Student: The target is a putative pterin-4-alpha-carbinolamine dehydratase from Actinomycetes: MLSDDEVARALQDLTGWTGDARSISRTWTVKGFNGAVQLANVVAWAANRANHHPDIRIHDYKCVTVTSLTHDEGGTTEHDLALARRLNGILDA

The starting design is a 67-residue minibinder: SMTREQQIERLKNLIAAIASLANGGAPPDKAKARRTAEALSADEREELIPSLQNLVDAYIYGPDEDQ

Predicted complex (target, then binder):
Amino acid sequence: MLSDDEVARALQDLTGWTGDARSISRTWTVKGFNGAVQLANVVAWAANRANHHPDIRIHDYKCVTVTSLTHDEGGTTEHDLALARRLNGILDA
Amino acid sequence: SMTREQQIERLKNLIAAIASLANGGAPPDKAKARRTAEALSADEREELIPSLQNLVDAYIYGPDEDQ
């Protein structure tokens, strides 16, 4: 499990992600509800390939918030950061 | 932040890079898209293309509500 300072330092290079030692999250605002659903499907694909599953919340019809933590560790780990890097690589290519 | 058109263009570049690696053709001249595509396994490339295309279609054909 990473400290608050370790997470803050790692997030400097992860556009759009916020968080601390408890969890990290990012919200995407897309064009509309179908776009939010399709973005959530891309996130789900990445989670399955990484075998690391975040909370995925579609809200306000066009927003998707992904919240990642490692439940066995009770907080943020390198697995959460790796997932965030992969999602940014795909979605902000 | 990126505009909708920039997001569409970047996703299309990624799709093209993935497809070129699968077909053995020349990848597009976009280094970030190429690096992202090369980091995927062959199975991941095949799996991700439909999801990325669906997302691009949602950006193009969906209602223009707020970006």

What is the site like?

Tutor: It is mostly helical, with hydrophobic target residues such as L39, W45 and I90, and positive charges at K31, R49 and R86. All structures and outcomes here are computed, not measured. Each mutant is compared with the template, our best design so far.

Student: Binder Y59, in helix 3, rests on target V30. Does Y to F at position 59 improve binding?

Tutor: No, it is predicted to be roughly neutral, so the template stays. The ring keeps target V30 and adds G35, suggesting the hydroxyl matters little.

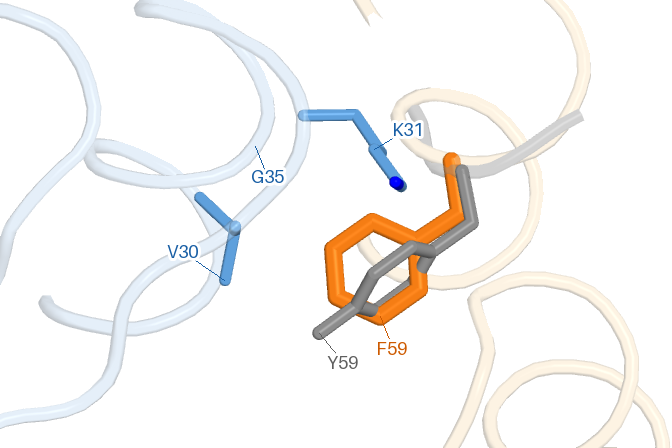
Y to F at position 59 near target V30, K31 and G35, with the old side chain gray, the new orange and target residues blue. Each close-up shows one of several predicted models, with close polar atoms joined by dashes; the discussion ignores those that don't recur across predictions.

Student: Binder L11, in helix 1, grazes target I90. Does L to I at position 11 make the binder stickier?

Tutor: Yes, far stickier in the prediction, and this becomes the template. Isoleucine makes no steady contact, but binder I15, I18 and A19 now meet target I90, L91 and A93 respectively. Its branching may reseat the helix.

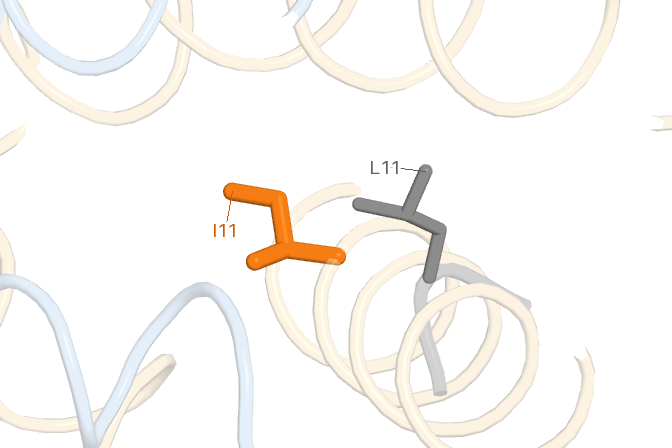
L to I at position 11, with the old binder overlaid on the new pose.

Student: Binder Y59 now touches target V30 and K31. Does Y to M at position 59 gain or lose affinity?

Tutor: It is predicted to lose a lot. Methionine only brushes target K31, and those three new helix 1 contacts disappear. The ring may help steady this template's pose.

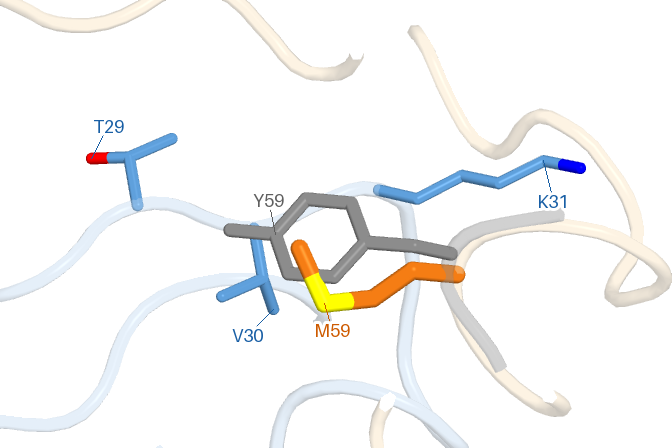
Y to M at position 59, beside target T29, V30 and K31.

Student: Binder D43, in helix 3, just reaches target R49. What is the impact of D to E at position 43?

Tutor: Negligible, by the prediction, so we keep aspartate. The longer glutamate forms a salt bridge with target R49, but apparently adds little.

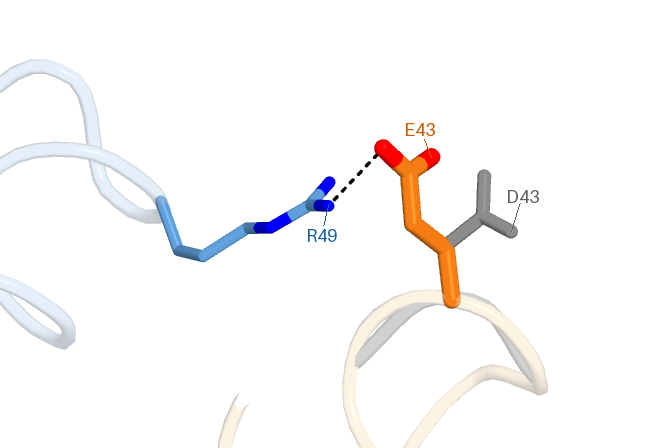
D to E at position 43, beside target R49.

Student: Binder loop residue E65 touches target G32 and Y61, and its backbone hydrogen-bonds to that of target K31. Is E to D at position 65 favourable?

Tutor: It is predicted to be neutral and is not kept. The shorter aspartate has no steady contact, so those interactions seem dispensable.

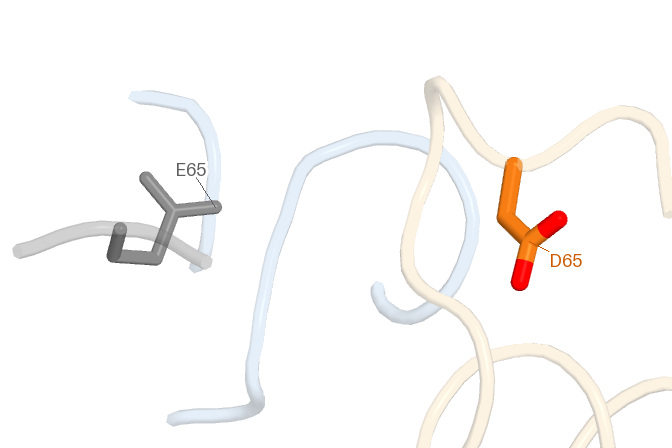
E to D at position 65, with the old binder overlaid on the new pose.

Student: Binder A33, in helix 2, skims target A93. Is A to L at position 33 likely to harm binding?

Tutor: Yes, the predicted harm is large. Leucine presses against target A93, while binder T36 loses its hold on target G89 and I90. The bulk may displace helix 2.

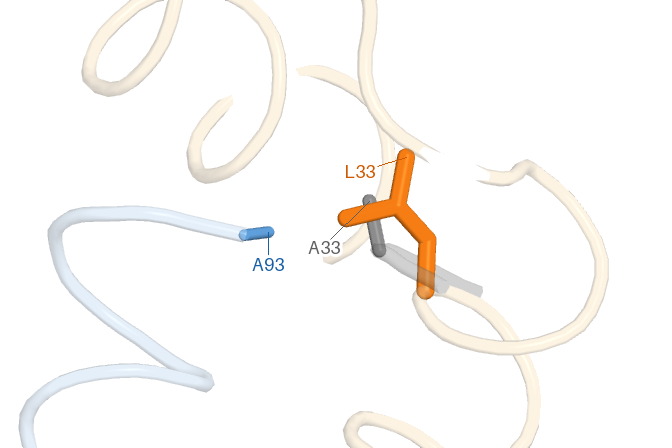
A to L at position 33, beside target A93.

Student: Binder loop residue D29 grazes target A93. Binder E44, in helix 3, touches target W45 and R49 and pairs with R86. Do D to P at position 29 and E to R at position 44 together improve binding?

Tutor: No, predicted binding is far worse, and no reliable pose emerges. Arginine may repel the target's arginines, or proline may strain the loop; the effects cannot be separated.

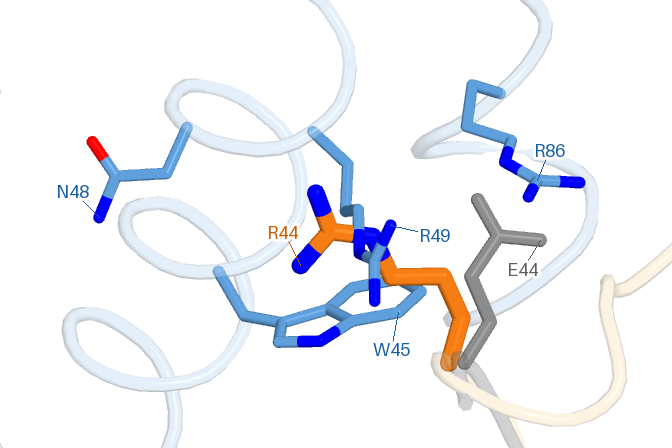
E to R at position 44, overlaid on the earlier pose near target W45, N48, R49 and R86.

Student: Binder A39, in helix 2, brushes target R86, and binder Y59 still meets target V30 and K31. Do A to S at position 39 and Y to M at position 59 make it stickier?

Tutor: Yes, it is modelled as stickier, and both swaps enter the template. Serine hydrogen-bonds to target R86, while methionine only skims V30 and K31. Since methionine alone does badly, the serine probably makes the difference.

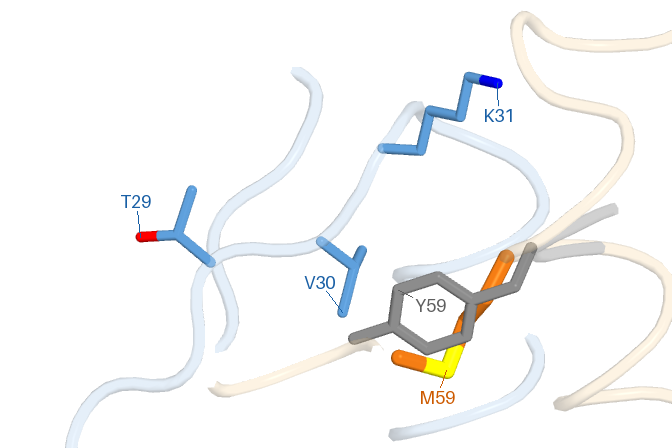
Y to M at position 59 in the double mutant, beside target T29, V30 and K31.

Student: Binder loop residue D64 touches target F33 and hydrogen-bonds to its backbone. Does D to S at position 64 gain or lose affinity?

Tutor: Likely neither; predicted affinity holds and the template stays. Serine merely grazes target K31, suggesting the old bond contributes little.

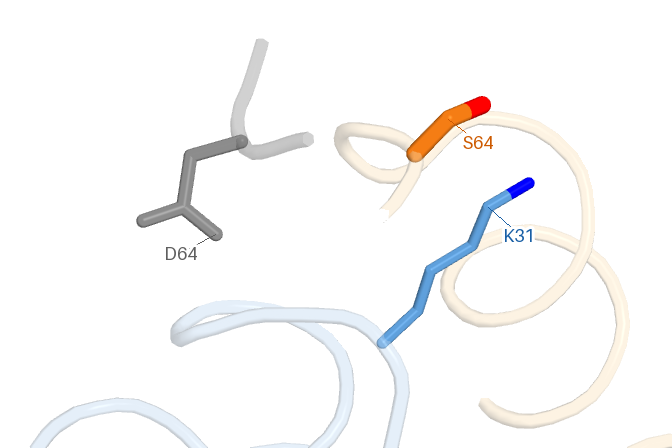
D to S at position 64 near target K31, with the old binder overlaid on the new pose.

Student: Binder L52, in helix 3, rests on target V42, and binder loop residue G62 brushes target K31. What is the impact of L to M at position 52 with G to D at position 62?

Tutor: The computed effect is negligible, and neither is kept. Methionine meets target I90 and aspartate lies against K31. Both positions may be tolerant, or the effects may cancel.

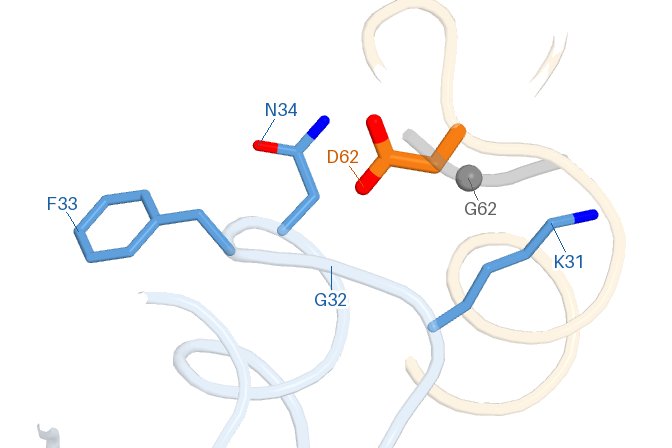
G to D at position 62, beside target K31, G32, F33 and N34.

Student: Binder L48, in helix 3, sits against target W45. Is L to R at position 48 favourable?

Tutor: No, it is predicted to be strongly unfavourable, with no trustworthy pose. A charge probably fits poorly against this hydrophobic surface.

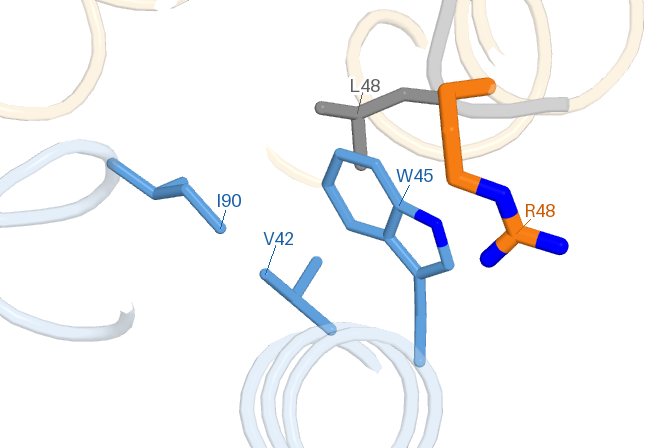
L to R at position 48, beside target V42, W45 and I90.

Student: Binder I15, in helix 1, leans on target I90. Is I to R at position 15 likely to be harmful?

Tutor: Yes, very harmful in the prediction. Arginine still touches target I90 and bonds to the backbone of G89 and D92, but binder A19, D29 and K32 lose contacts with the target's last two residues. The long, charged side chain may push that end aside.

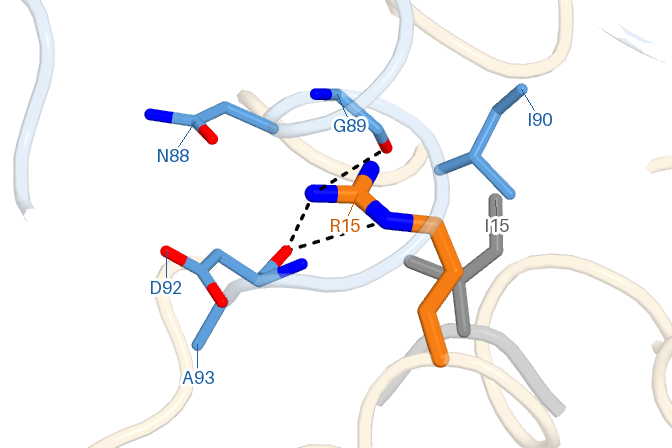
I to R at position 15, beside target G89, I90, D92 and A93.

Student: Binder Q67, at the tail's tip, has no steady target contact. Does Q to N at position 67 improve binding?

Tutor: No, it makes predicted binding far worse. Asparagine has no steady contact either, yet binder I15, I18 and A19 each lose one. Nothing local explains this.

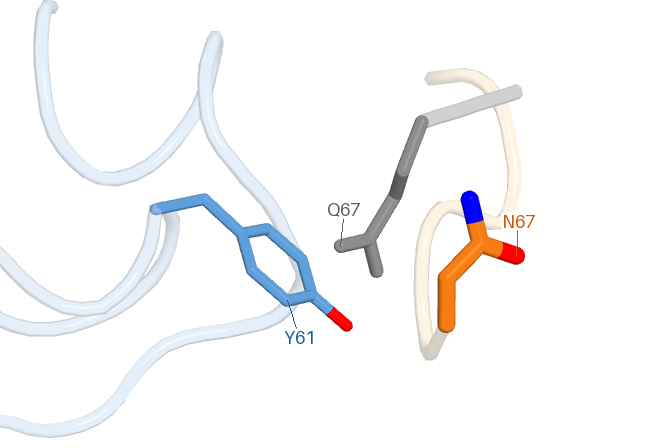
Q to N at position 67 near target Y61, with the old binder overlaid on the new pose.

Student: Binder I18, in helix 1, touches target L91. Does I to F at position 18 make it stickier?

Tutor: Yes, it is predicted to be stickier and becomes the template. The ring spans target V30, L39 and L91, probably filling that hydrophobic patch better. Binder M59 also settles against target V30 and K31.

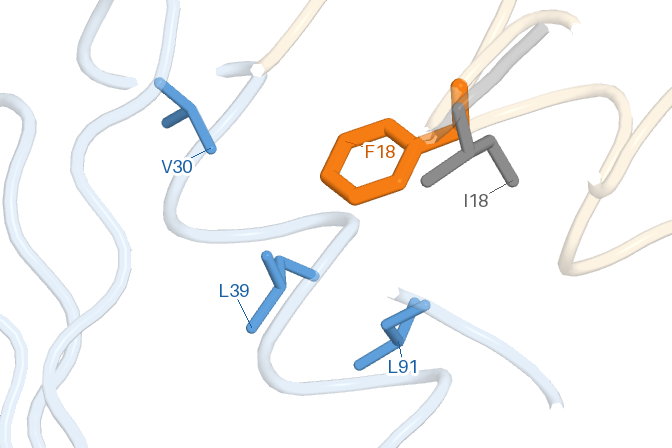
I to F at position 18, beside target V30, L39 and L91.

Student: Binder A19, in helix 1, meets target D92 and A93. Binder E47, in helix 3, hydrogen-bonds to target W45 and pairs with R49. Do A to I at position 19 and E to Y at position 47 gain or lose affinity?

Tutor: A large loss is expected. Isoleucine adds target L91, while tyrosine touches target W45 and bonds to N41's backbone. Losing glutamate's salt bridge could be responsible, as could crowding by isoleucine.

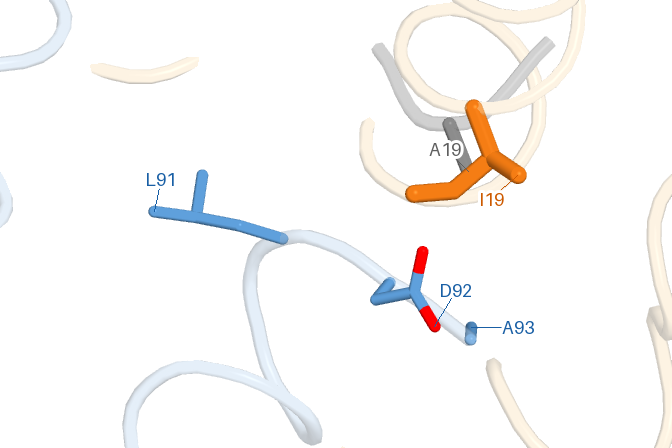
A to I at position 19, beside target L91, D92 and A93.

Student: Binder K32, in helix 2, bonds to target D92's backbone and touches A93. Binder M59 lies against target V30 and K31. What is the impact of K to R at position 32 with M to K at position 59?

Tutor: Strongly negative, by the prediction. Arginine keeps the bond but loses target A93, lysine only grazes target K31, and binder F18 leaves target V30. Repulsion between the lysines is plausible, though neither swap is isolated.

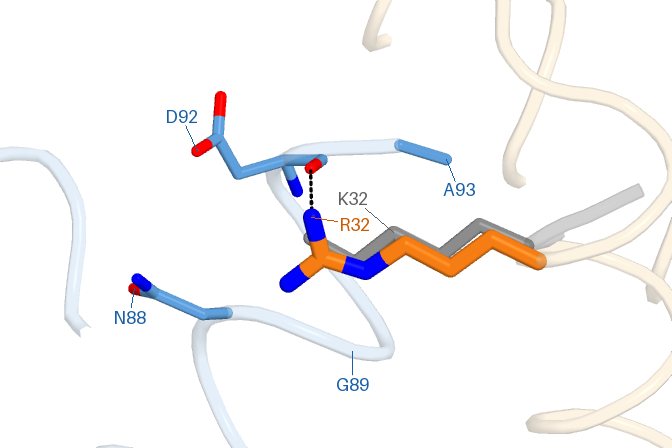
K to R at position 32, beside target N88, G89, D92 and A93.

Student: Binder D29 now shares a backbone hydrogen bond with target A93. Is D to Y at position 29 favourable?

Tutor: No, it is computed to be highly unfavourable. Tyrosine makes no steady contact, and binder I15 and F18 lose hydrophobic contacts. Aspartate may support a loop shape that positions helix 1.

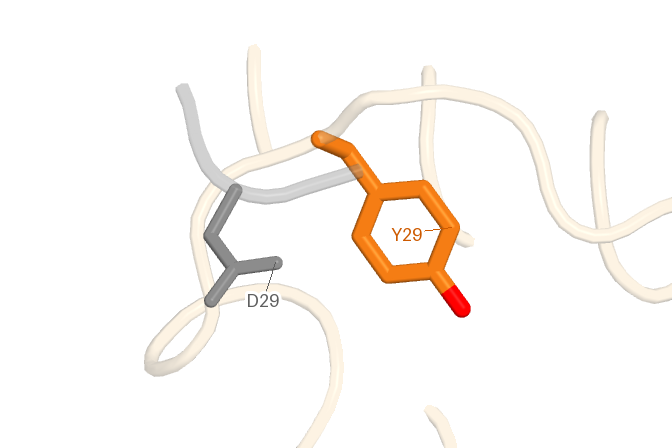
D to Y at position 29, with the old binder overlaid on the new pose.

Student: Which design is best overall?

Tutor: The one combining L to I at position 11, I to F at position 18, A to S at position 39 and Y to M at position 59. It is predicted to bind far better than the start: SMTREQQIERIKNLIAAFASLANGGAPPDKAKARRTAESLSADEREELIPSLQNLVDAMIYGPDEDQ

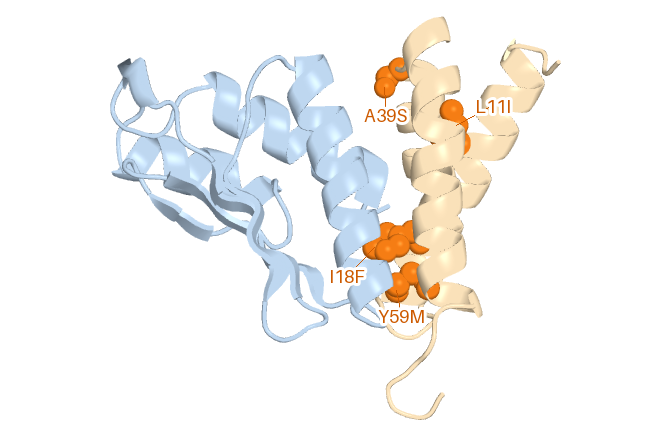
The final complex, with the target pale blue, the binder pale orange and the changed side chains as orange spheres.

Student: So what does this target want from a binder?

Tutor: The predictions favour a hydrophobic centre: binder I15 on target I90, binder L48 on target W45 and I90, and an aromatic ring at binder position 18 across target V30, L39 and L91. Binder I11 seems to help indirectly.

Around that, they favour polar partners: binder S39 for target R86, acidic binder E44 and E47 near target R49, and binder D29, K32 and T36 bonding to the backbone at the target's end. Binder M59 appears acceptable alongside S39, but not alone.

They disfavour arginine at binder positions 15 and 48, and bulk at 29 and 33. Binder positions 43, 64 and 65 tolerate modest swaps, but Q67 is best kept. Above all, avoid swaps that add a local contact while loosening the hold on target residues G89 to A93.